The site on this LytTR family DNA-binding domain-containing protein from Prevotellaceae is made largely of β-strands, with hydrophobic side chains lying beside charged ones. A partner must cover the nonpolar surface without stranding a charge or an exposed backbone hydrogen-bonding group.

Target sequence: QYRERFLITKGDELCMLCVDDISYINMRDNRITAFTVDGTSYPLPMSMNDLEQALDPDRFFRLNRQYIANIKGIRKISFYFGSKLMVKLKGCEDDNIVISKEKATLFKKWLEK

Starting minibinder, 92 residues: MKKQIVHKINKERYKELLKKAGPDVEKIVEETAKEEGIDLENPDEEELVSVFLTAFGVIATYLAEKGLDKEEFEKLVGKLDELYQKLEKKVQ

The two are predicted to dock like this:
């Protein structure tokens, strides 16, 4: 039902990316990239909306327009003004990933599972 | 932990496989396994990944030559993924 792997092109190579290895997915400069827990990046040929639907929601959460996180890729969660949350991801240099007030309620419920 | 199995793109090989199998996903997988000496009834994980990466390259070659239709590409890749799921159950 949910995707467990992606077949992808990365430069002059083909590879199979196992979903279990993904720490987070981001969208930047109209490029969608999966980052694995070991620090490797893989381009994905799918939209963030398509990825949100294809990935197991018990394991992955759409934090905002730019980020989908695997639960195992979440390093730290802190309060942010306006009833928002801030998230830090393993291997991610972006320390300012913000979850909106509306998503924060869903995210907290998701974490309690 | 995790070794990613990675293949260098080999366009000449993909073209030859495409000539033998046509654009039929199951036949591409069968011809690839035959070429690599892999028994699809008893594959190990590395063998299965190897066959399917090659088949993915063949499908991409077919659609590049035909003039890509994204819907057709996704349809063929979807069939490949379904076949992988079926054969993955045979991995010991």
């Amino acid at each position: 039902q949910y995707r467990e792997r992606f077949l992808i092109t990365k430069g002059d190579e083909l590879c199979m990316l196992c979903v279990d290895d993904i720490s987070y997915i981001n969208m930047r400069d109209n490029r969608i990239t999966a980052f694995t827990v070991d620090g490797t990046s893989y381009p994905l040929p799918m939209s963030m909306n398509d990825l949100e639907q294809a990935l197991d929601p018990d394991r992955f959460f759409r934090l905002n327009r730019q980020y989908i996180a695997n639960i195992k890729g979440i390093r730290k969660i802190s309060f942010y003004f306006g009833s928002k949350l801030m998230v830090k991801l393993k291997g991610c240099e972006d320390d300012n990933i913000v979850i909106s007030k509306e998503k924060a309620t869903l995210f907290k419920k998701w974490l309690e599972k | 932990m995790k070794k990613q199995i990675v293949h260098k793109i080999n366009k000449e090989r993909y073209k030859e496989l495409l000539k033998k199998a046509g654009p039929d996903v199951e036949k591409i997988v069968e011809e690839t396994a035959k070429e690599e000496g892999i028994d699809l009834e008893n594959p190990d994980e590395e063998e299965l990944v190897s066959v399917f990466l090659t088949a993915f390259g063949v499908i991409a070659t077919y659609l590049a030559e035909k003039g890509l239709d994204k819907e057709e590409f996704e349809k063929l890749v979807g069939k490949l993924d379904e076949l992988y799921q079926k054969l993955e159950k045979k991995v010991q």

Every structure and outcome here is computed, and none has been checked by experiment. Each step mutates the binder and is compared with the incumbent, the best design so far.

## Step 1: V49A and D81Y

Binder Val49, in helix 3, rests against target Met16, while Asp81, in helix 4, forms a salt bridge with target Arg5. The calculation strongly disfavors the pair and finds no reliable binding arrangement. Alanine offers less nonpolar surface and tyrosine lacks the charge, so either loss could matter.

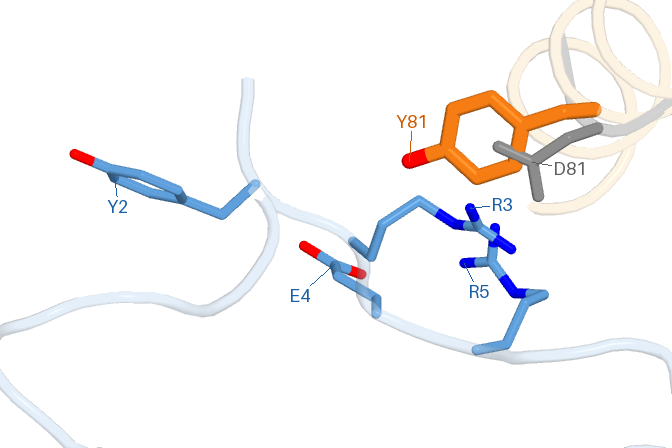
D81Y near target Glu4 and Arg5, overlaid on the earlier pose, with the old side chain gray, the new one orange and target residues blue. Throughout, dashed lines are the polar contacts of just the one model drawn; the text follows the consensus of the predictions, so the two can differ.

## Step 2: I9L and F56M

The binder's loop residue Ile9 shares a backbone hydrogen bond with target Asp12 and touches Asp12, Glu13 and Leu14. Phe56, in helix 3, covers target Leu7, Ile8 and Leu14. Computed binding drops sharply, leaving the complex unresolved. Both replacements are hydrophobic, which suggests that shape matters too.

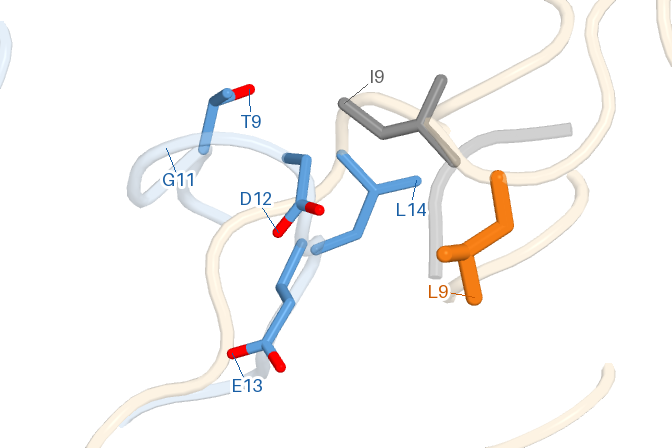
I9L beside target Asp12, Glu13 and Leu14, overlaid on the earlier pose.

## Step 3: Q4E and F56M

Binder Gln4, in the N-terminal loop, hydrogen-bonds to the backbone of target Met16, and Phe56 covers the patch around Leu7. This variant ranks far lower and cannot be placed with confidence. Glutamate adds charge and cannot donate a hydrogen bond, but the missing ring is an equally plausible cause.

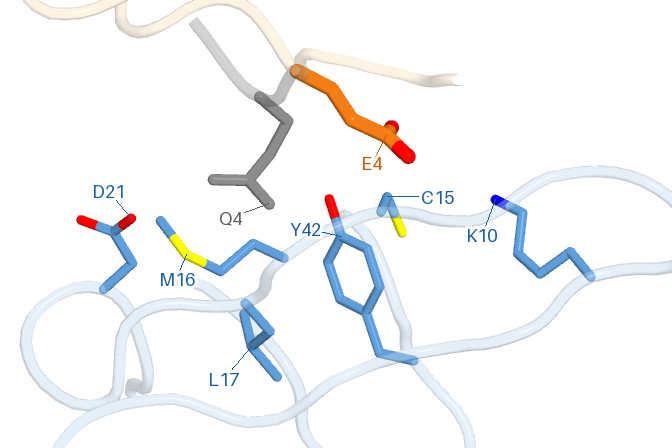
Q4E near target Met16, Leu17 and Asp21.

## Step 4: I9Y and G57L

Binder Ile9 lies along target residues 12 to 14, and Gly57, in helix 3, just grazes target Leu14. The result is heavily disfavored by the calculation, with no dependable pose. Two enlarged side chains may crowd the same leucine.

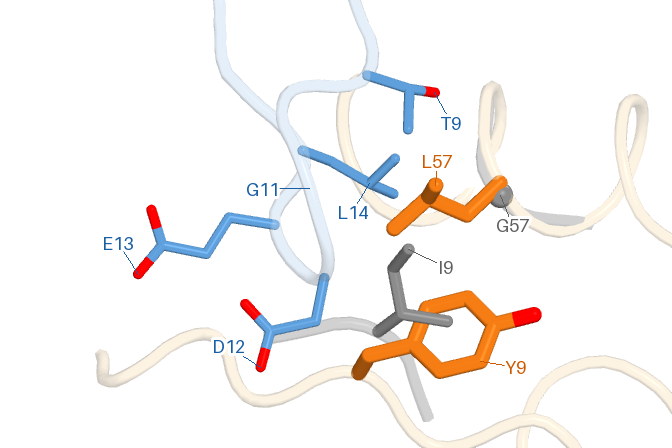
I9Y and G57L around target Asp12 to Leu14, overlaid on the earlier pose.

## Step 5: K2E and L53M

Binder Lys2 makes no lasting target contact, whereas Leu53, in helix 3, sits against target Leu14, Cys15 and Met16. Computed binding falls a long way, and the docking becomes uncertain. Flexible methionine may fit less snugly than leucine, although the charge reversal cannot be excluded.

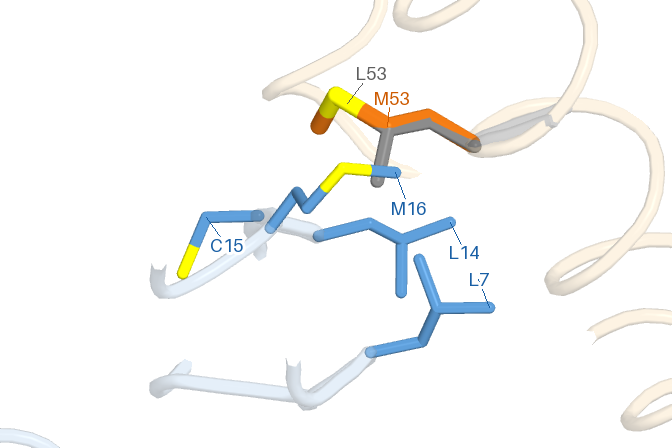
L53M facing target Leu14, Cys15 and Met16, overlaid on the earlier pose.

## Step 6: H7Q and L53V

His7, on the binder's strand, pairs backbone to backbone with target Leu14, and Leu53 spans target residues 14 to 16. The variant ranks lower. Gln7 preserves the pairing, and binder Gln4 gains a hydrogen bond to target Asp21, but Val53 reaches only Leu14. The shorter side chain's lost coverage is the likelier cost.

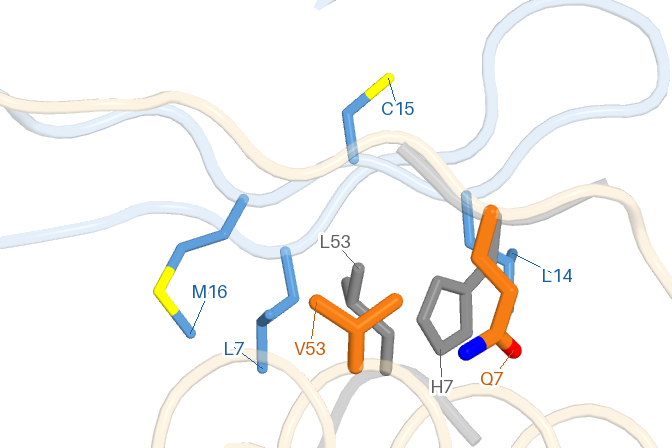
L53V and H7Q beside target Leu14, Cys15 and Met16.

## Step 7: L53Y and F56M

Binder Leu53 and Phe56, one helical turn apart, share target Leu14 and extend to Met16 and Leu7 respectively. The calculation disfavors this combination by a wide margin and yields no trustworthy complex. Moving the aromatic bulk one turn probably spoils the face that helix 3 presents.

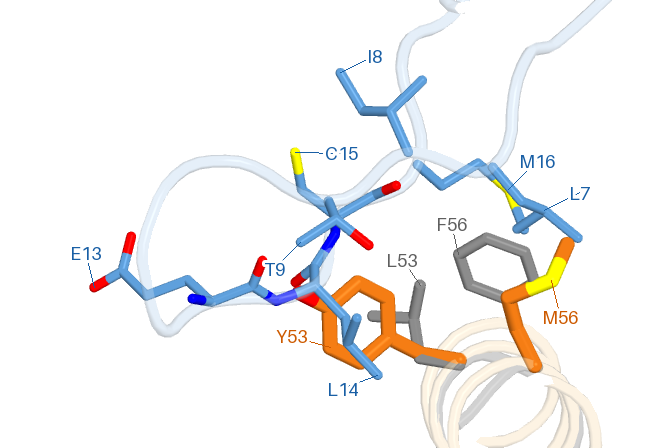
L53Y and F56M over target Leu7, Ile8, Leu14 and Met16, overlaid on the earlier pose.

## Step 8: G57L and E88N

Binder Gly57 skims target Leu14. Glu88, in helix 4, forms a salt bridge with target Arg5 but also sits near the like-charged Glu4. The design ranks much lower, without a settled pose. Any relief from repulsion may be outweighed by the lost bridge or by crowding at position 57.

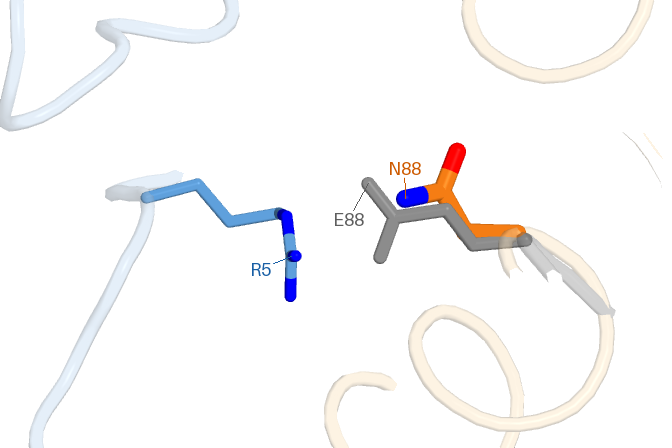
E88N near target Arg5, overlaid on the earlier pose.

## Step 9: F56E and Y84F

Binder Phe56 contacts target Leu7, Ile8 and Leu14, while Tyr84, in helix 4, leans on target Arg5 and Met16. Computed binding goes down steeply, and no credible arrangement emerges. Pressing a carboxylate against nonpolar residues is probably costlier than removing a hydroxyl.

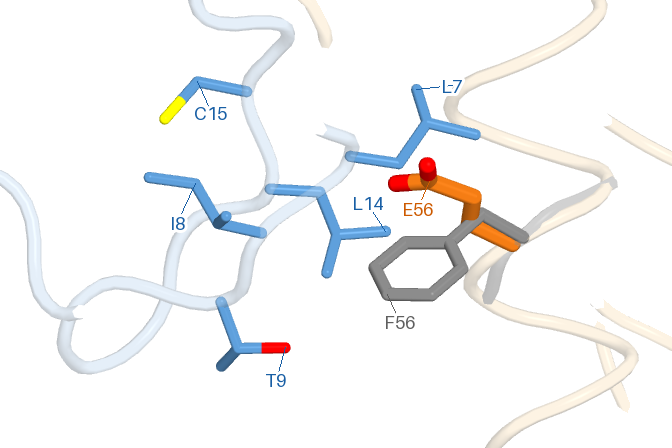
F56E facing target Leu7, Ile8 and Leu14, overlaid on the earlier pose.

## Step 10: V6A and L53S

Val6, on the binder's strand, touches target Glu13, and Leu53 covers target residues 14 to 16. The pair ranks far below the incumbent, its placement uncertain. Small, polar serine would likely leave that hydrophobic stretch poorly covered.

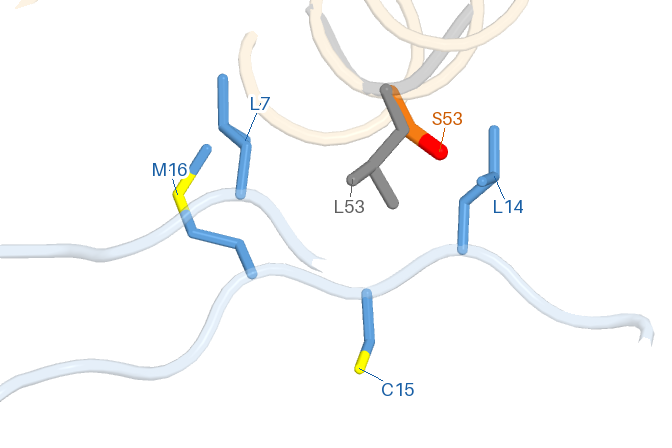
L53S opposite target Leu14, Cys15 and Met16, overlaid on the earlier pose.

## Step 11: V6A and Y84L

Binder Val6 meets target Glu13, and Tyr84 bridges target Arg5 and Met16. Computed binding goes down. Ala6 still touches Glu13, but Leu84 keeps only Met16. Binder Gln4 switches from the Met16 backbone to target Asp21, and Ile5 pairs with Met16 instead. Losing the ring against arginine may explain the decline.

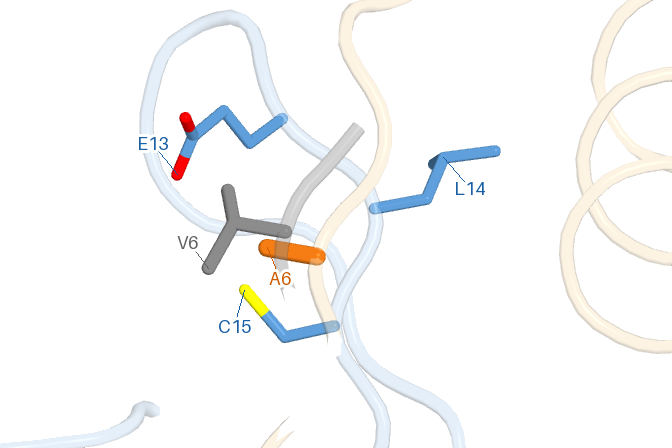
V6A beside target Glu13, Leu14 and Cys15.

## Step 12: F73Y and Q85N

In binder helix 4, Phe73 has no persistent target contact and Gln85 only brushes target Arg5. The calculation favors this variant, which becomes the incumbent with both mutations.

Asn85 hydrogen-bonds to Arg5, and Tyr73 lightly touches target Pro45. Binder Glu88 is no longer close to target Glu4, though binder Glu74 now approaches the like-charged target Asp50. The shorter amide may be better placed to accept a bond from arginine, but neither mutation is tested alone.

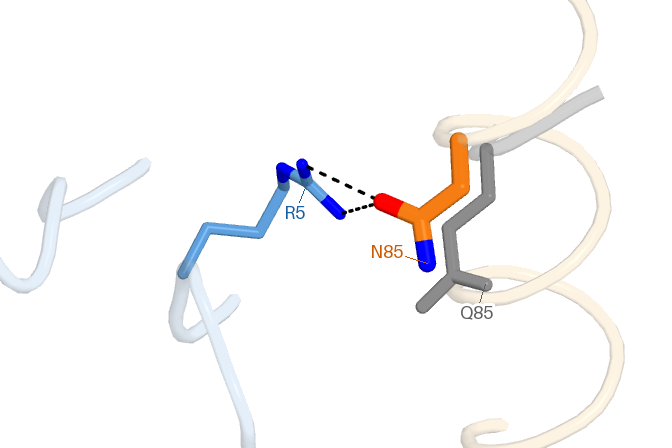
Q85N next to target Arg5.

## Step 13: I9F and F56I

Binder Ile9 and Phe56 both contact target Leu14, one from the loop and one from helix 3. Exchanging them ranks far lower, and the pose is no longer reliable. Composition is unchanged, so the position of each shape appears to matter.

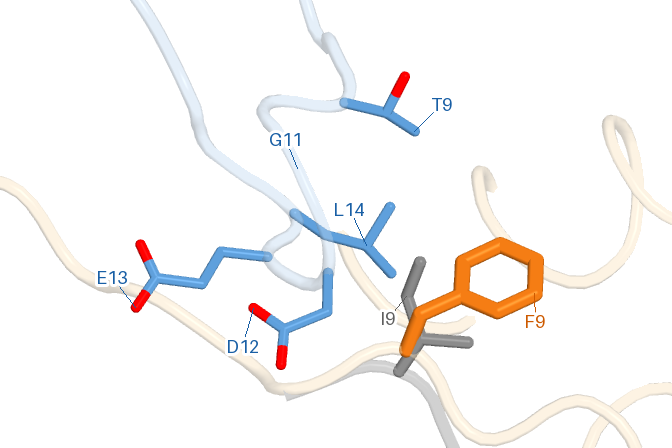
I9F near target Asp12, Glu13 and Leu14.

## Step 14: V6L and F56L

Binder Val6 lies against target Glu13, and Phe56 against target Leu7, Ile8 and Leu14. These mutations are strongly disfavored by the calculation, which cannot settle on a complex. Leucine may not replace the ring's broad surface, consistent with the large drop in every variant lacking Phe56.

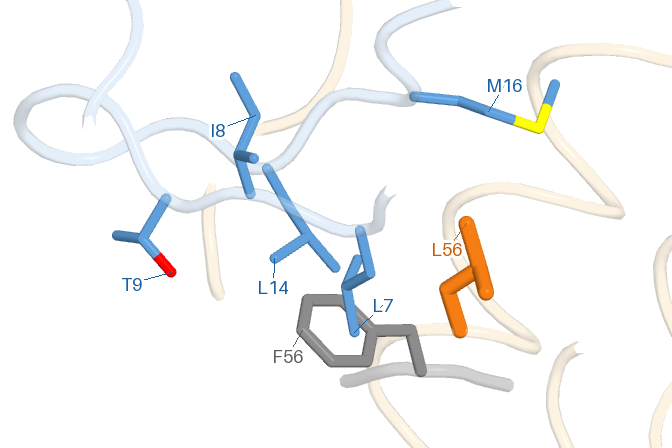
F56L facing target Leu7, Ile8 and Leu14.

## Step 15: L80W and N85W

In binder helix 4, Leu80 contacts target Leu7 and Asn85 hydrogen-bonds to target Arg5. Computed binding plunges, with no convincing pose. Two indoles may be too bulky here, and tryptophan cannot accept a hydrogen bond as the amide does.

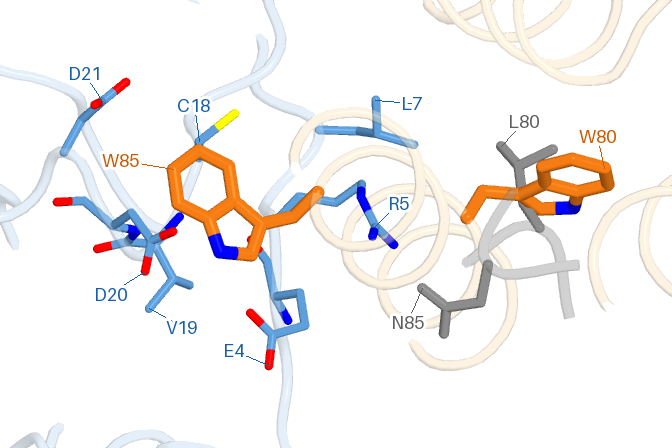
N85W and L80W near target Arg5 and Leu7, overlaid on the earlier pose.

## Step 16: V6Y and A60L

Binder Val6 contacts only target Glu13, and Ala60, in helix 3, has no steady partner on the target. This design ranks higher, and both mutations carry forward in the new incumbent.

Tyr6 lies against target Glu13, Cys15 and Tyr42 and hydrogen-bonds to Tyr42. Leu60 grazes target Thr9 and Leu14. A long ring with a polar tip plausibly suits this mixed surface, though Leu60 may share the credit.

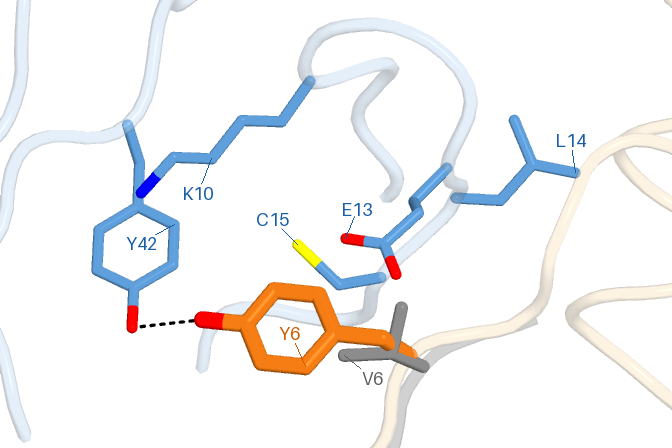
V6Y among target Glu13, Cys15 and Tyr42.

## Step 17: Q4F and H7L

Binder Gln4 hydrogen-bonds to the backbone of target Met16, and His7 pairs with target Leu14. The variant ranks much lower. The binder shifts, and although Leu7 keeps the backbone pairing, Phe4 only skims Met16. Losing the glutamine's bond without a replacement may contribute, as may losing the histidine side chain.

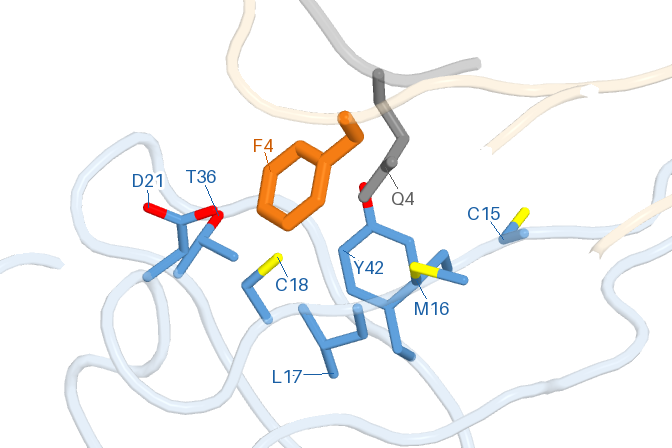
Q4F near target Met16, Leu17 and Asp21.

## Step 18: I5K and D44T

Binder Ile5 lightly touches target Leu14, Cys15 and Met16, while the loop residue Asp44 makes no regular contact. Computed binding goes down sharply. Neither new residue holds on to the target, the pose moves, and the binder loses Gln4's bond to Met16 and Lys8's salt bridge with target Asp12. The contacts do not reveal which mutation causes the shift.

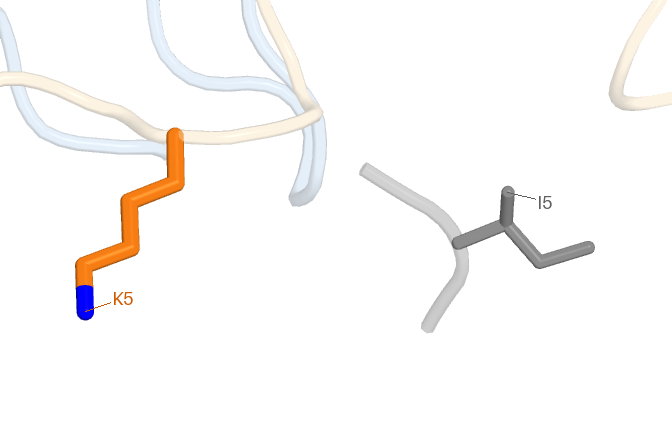
I5K, with the old binder overlaid on the new pose and no target residue close enough to draw.

## Step 19: Q4F and I5K

Binder Gln4 bonds to the backbone of target Met16, and Ile5 brushes target residues 14 to 16. Together the mutations are favored by the calculation, and the incumbent takes both.

Phe4 has no steady contact, but Lys5 pairs backbone to backbone with Met16, and binder Met1 settles against target Met16, Leu17 and Tyr42. The gain probably comes from a rearranged N-terminus that extends the strand pairing and adds hydrophobic contact. Each mutation belonged to a much lower-ranked pair earlier, so their effects seem to depend on context.

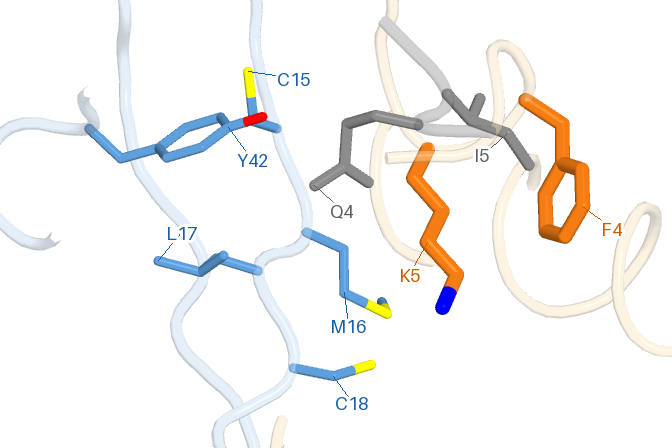
I5K and Q4F near target Met16, Leu17 and Tyr42.

## The resulting design

The best design carries Q4F, I5K, V6Y, A60L, F73Y and Q85N. It ranks far above the start, with a confidently predicted interface.

Final sequence: MKKFKYHKINKERYKELLKKAGPDVEKIVEETAKEEGIDLENPDEEELVSVFLTAFGVILTYLAEKGLDKEEYEKLVGKLDELYNKLEKKVQ

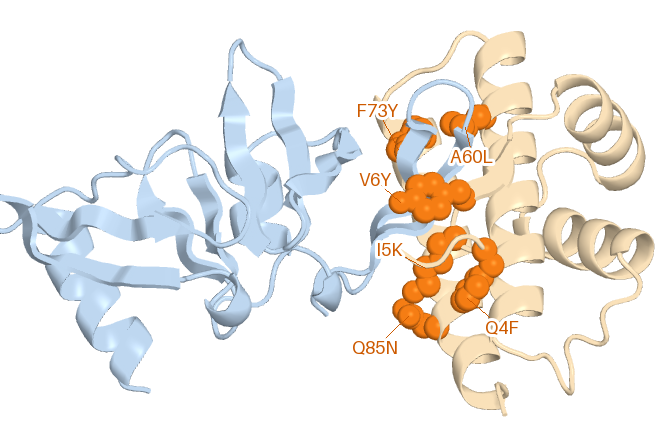
The final complex, with the target pale blue, the binder pale orange and the side chains that differ from the start as orange spheres.

## What this target wants

The predictions favor a binder that pairs its backbone with target Asp12, Leu14 and Met16, here through binder positions 9, 7 and 5. Alongside, they favor isoleucine at 9, a tyrosine at 6 reaching target Tyr42, and a hydrophobic Met1 against target Met16, Leu17 and Tyr42. Binder Lys8 supplies a positive charge for target Asp12.

Target Leu7, Leu14 and Met16 call for closely fitted nonpolar cover, chiefly from binder Leu53 and Phe56, supported by Tyr14, Val49 and Leu80. Target Arg5 is best met by carboxylates at binder positions 81 and 88, a short amide at 85 and the ring of Tyr84.

The calculations argue against replacing Ile9, Leu53 or Phe56, even with similar hydrophobic residues, against bulk at 57 or 80, and against removing the partners of Arg5. Because every mutation comes in a pair, these preferences remain inferences about individual positions.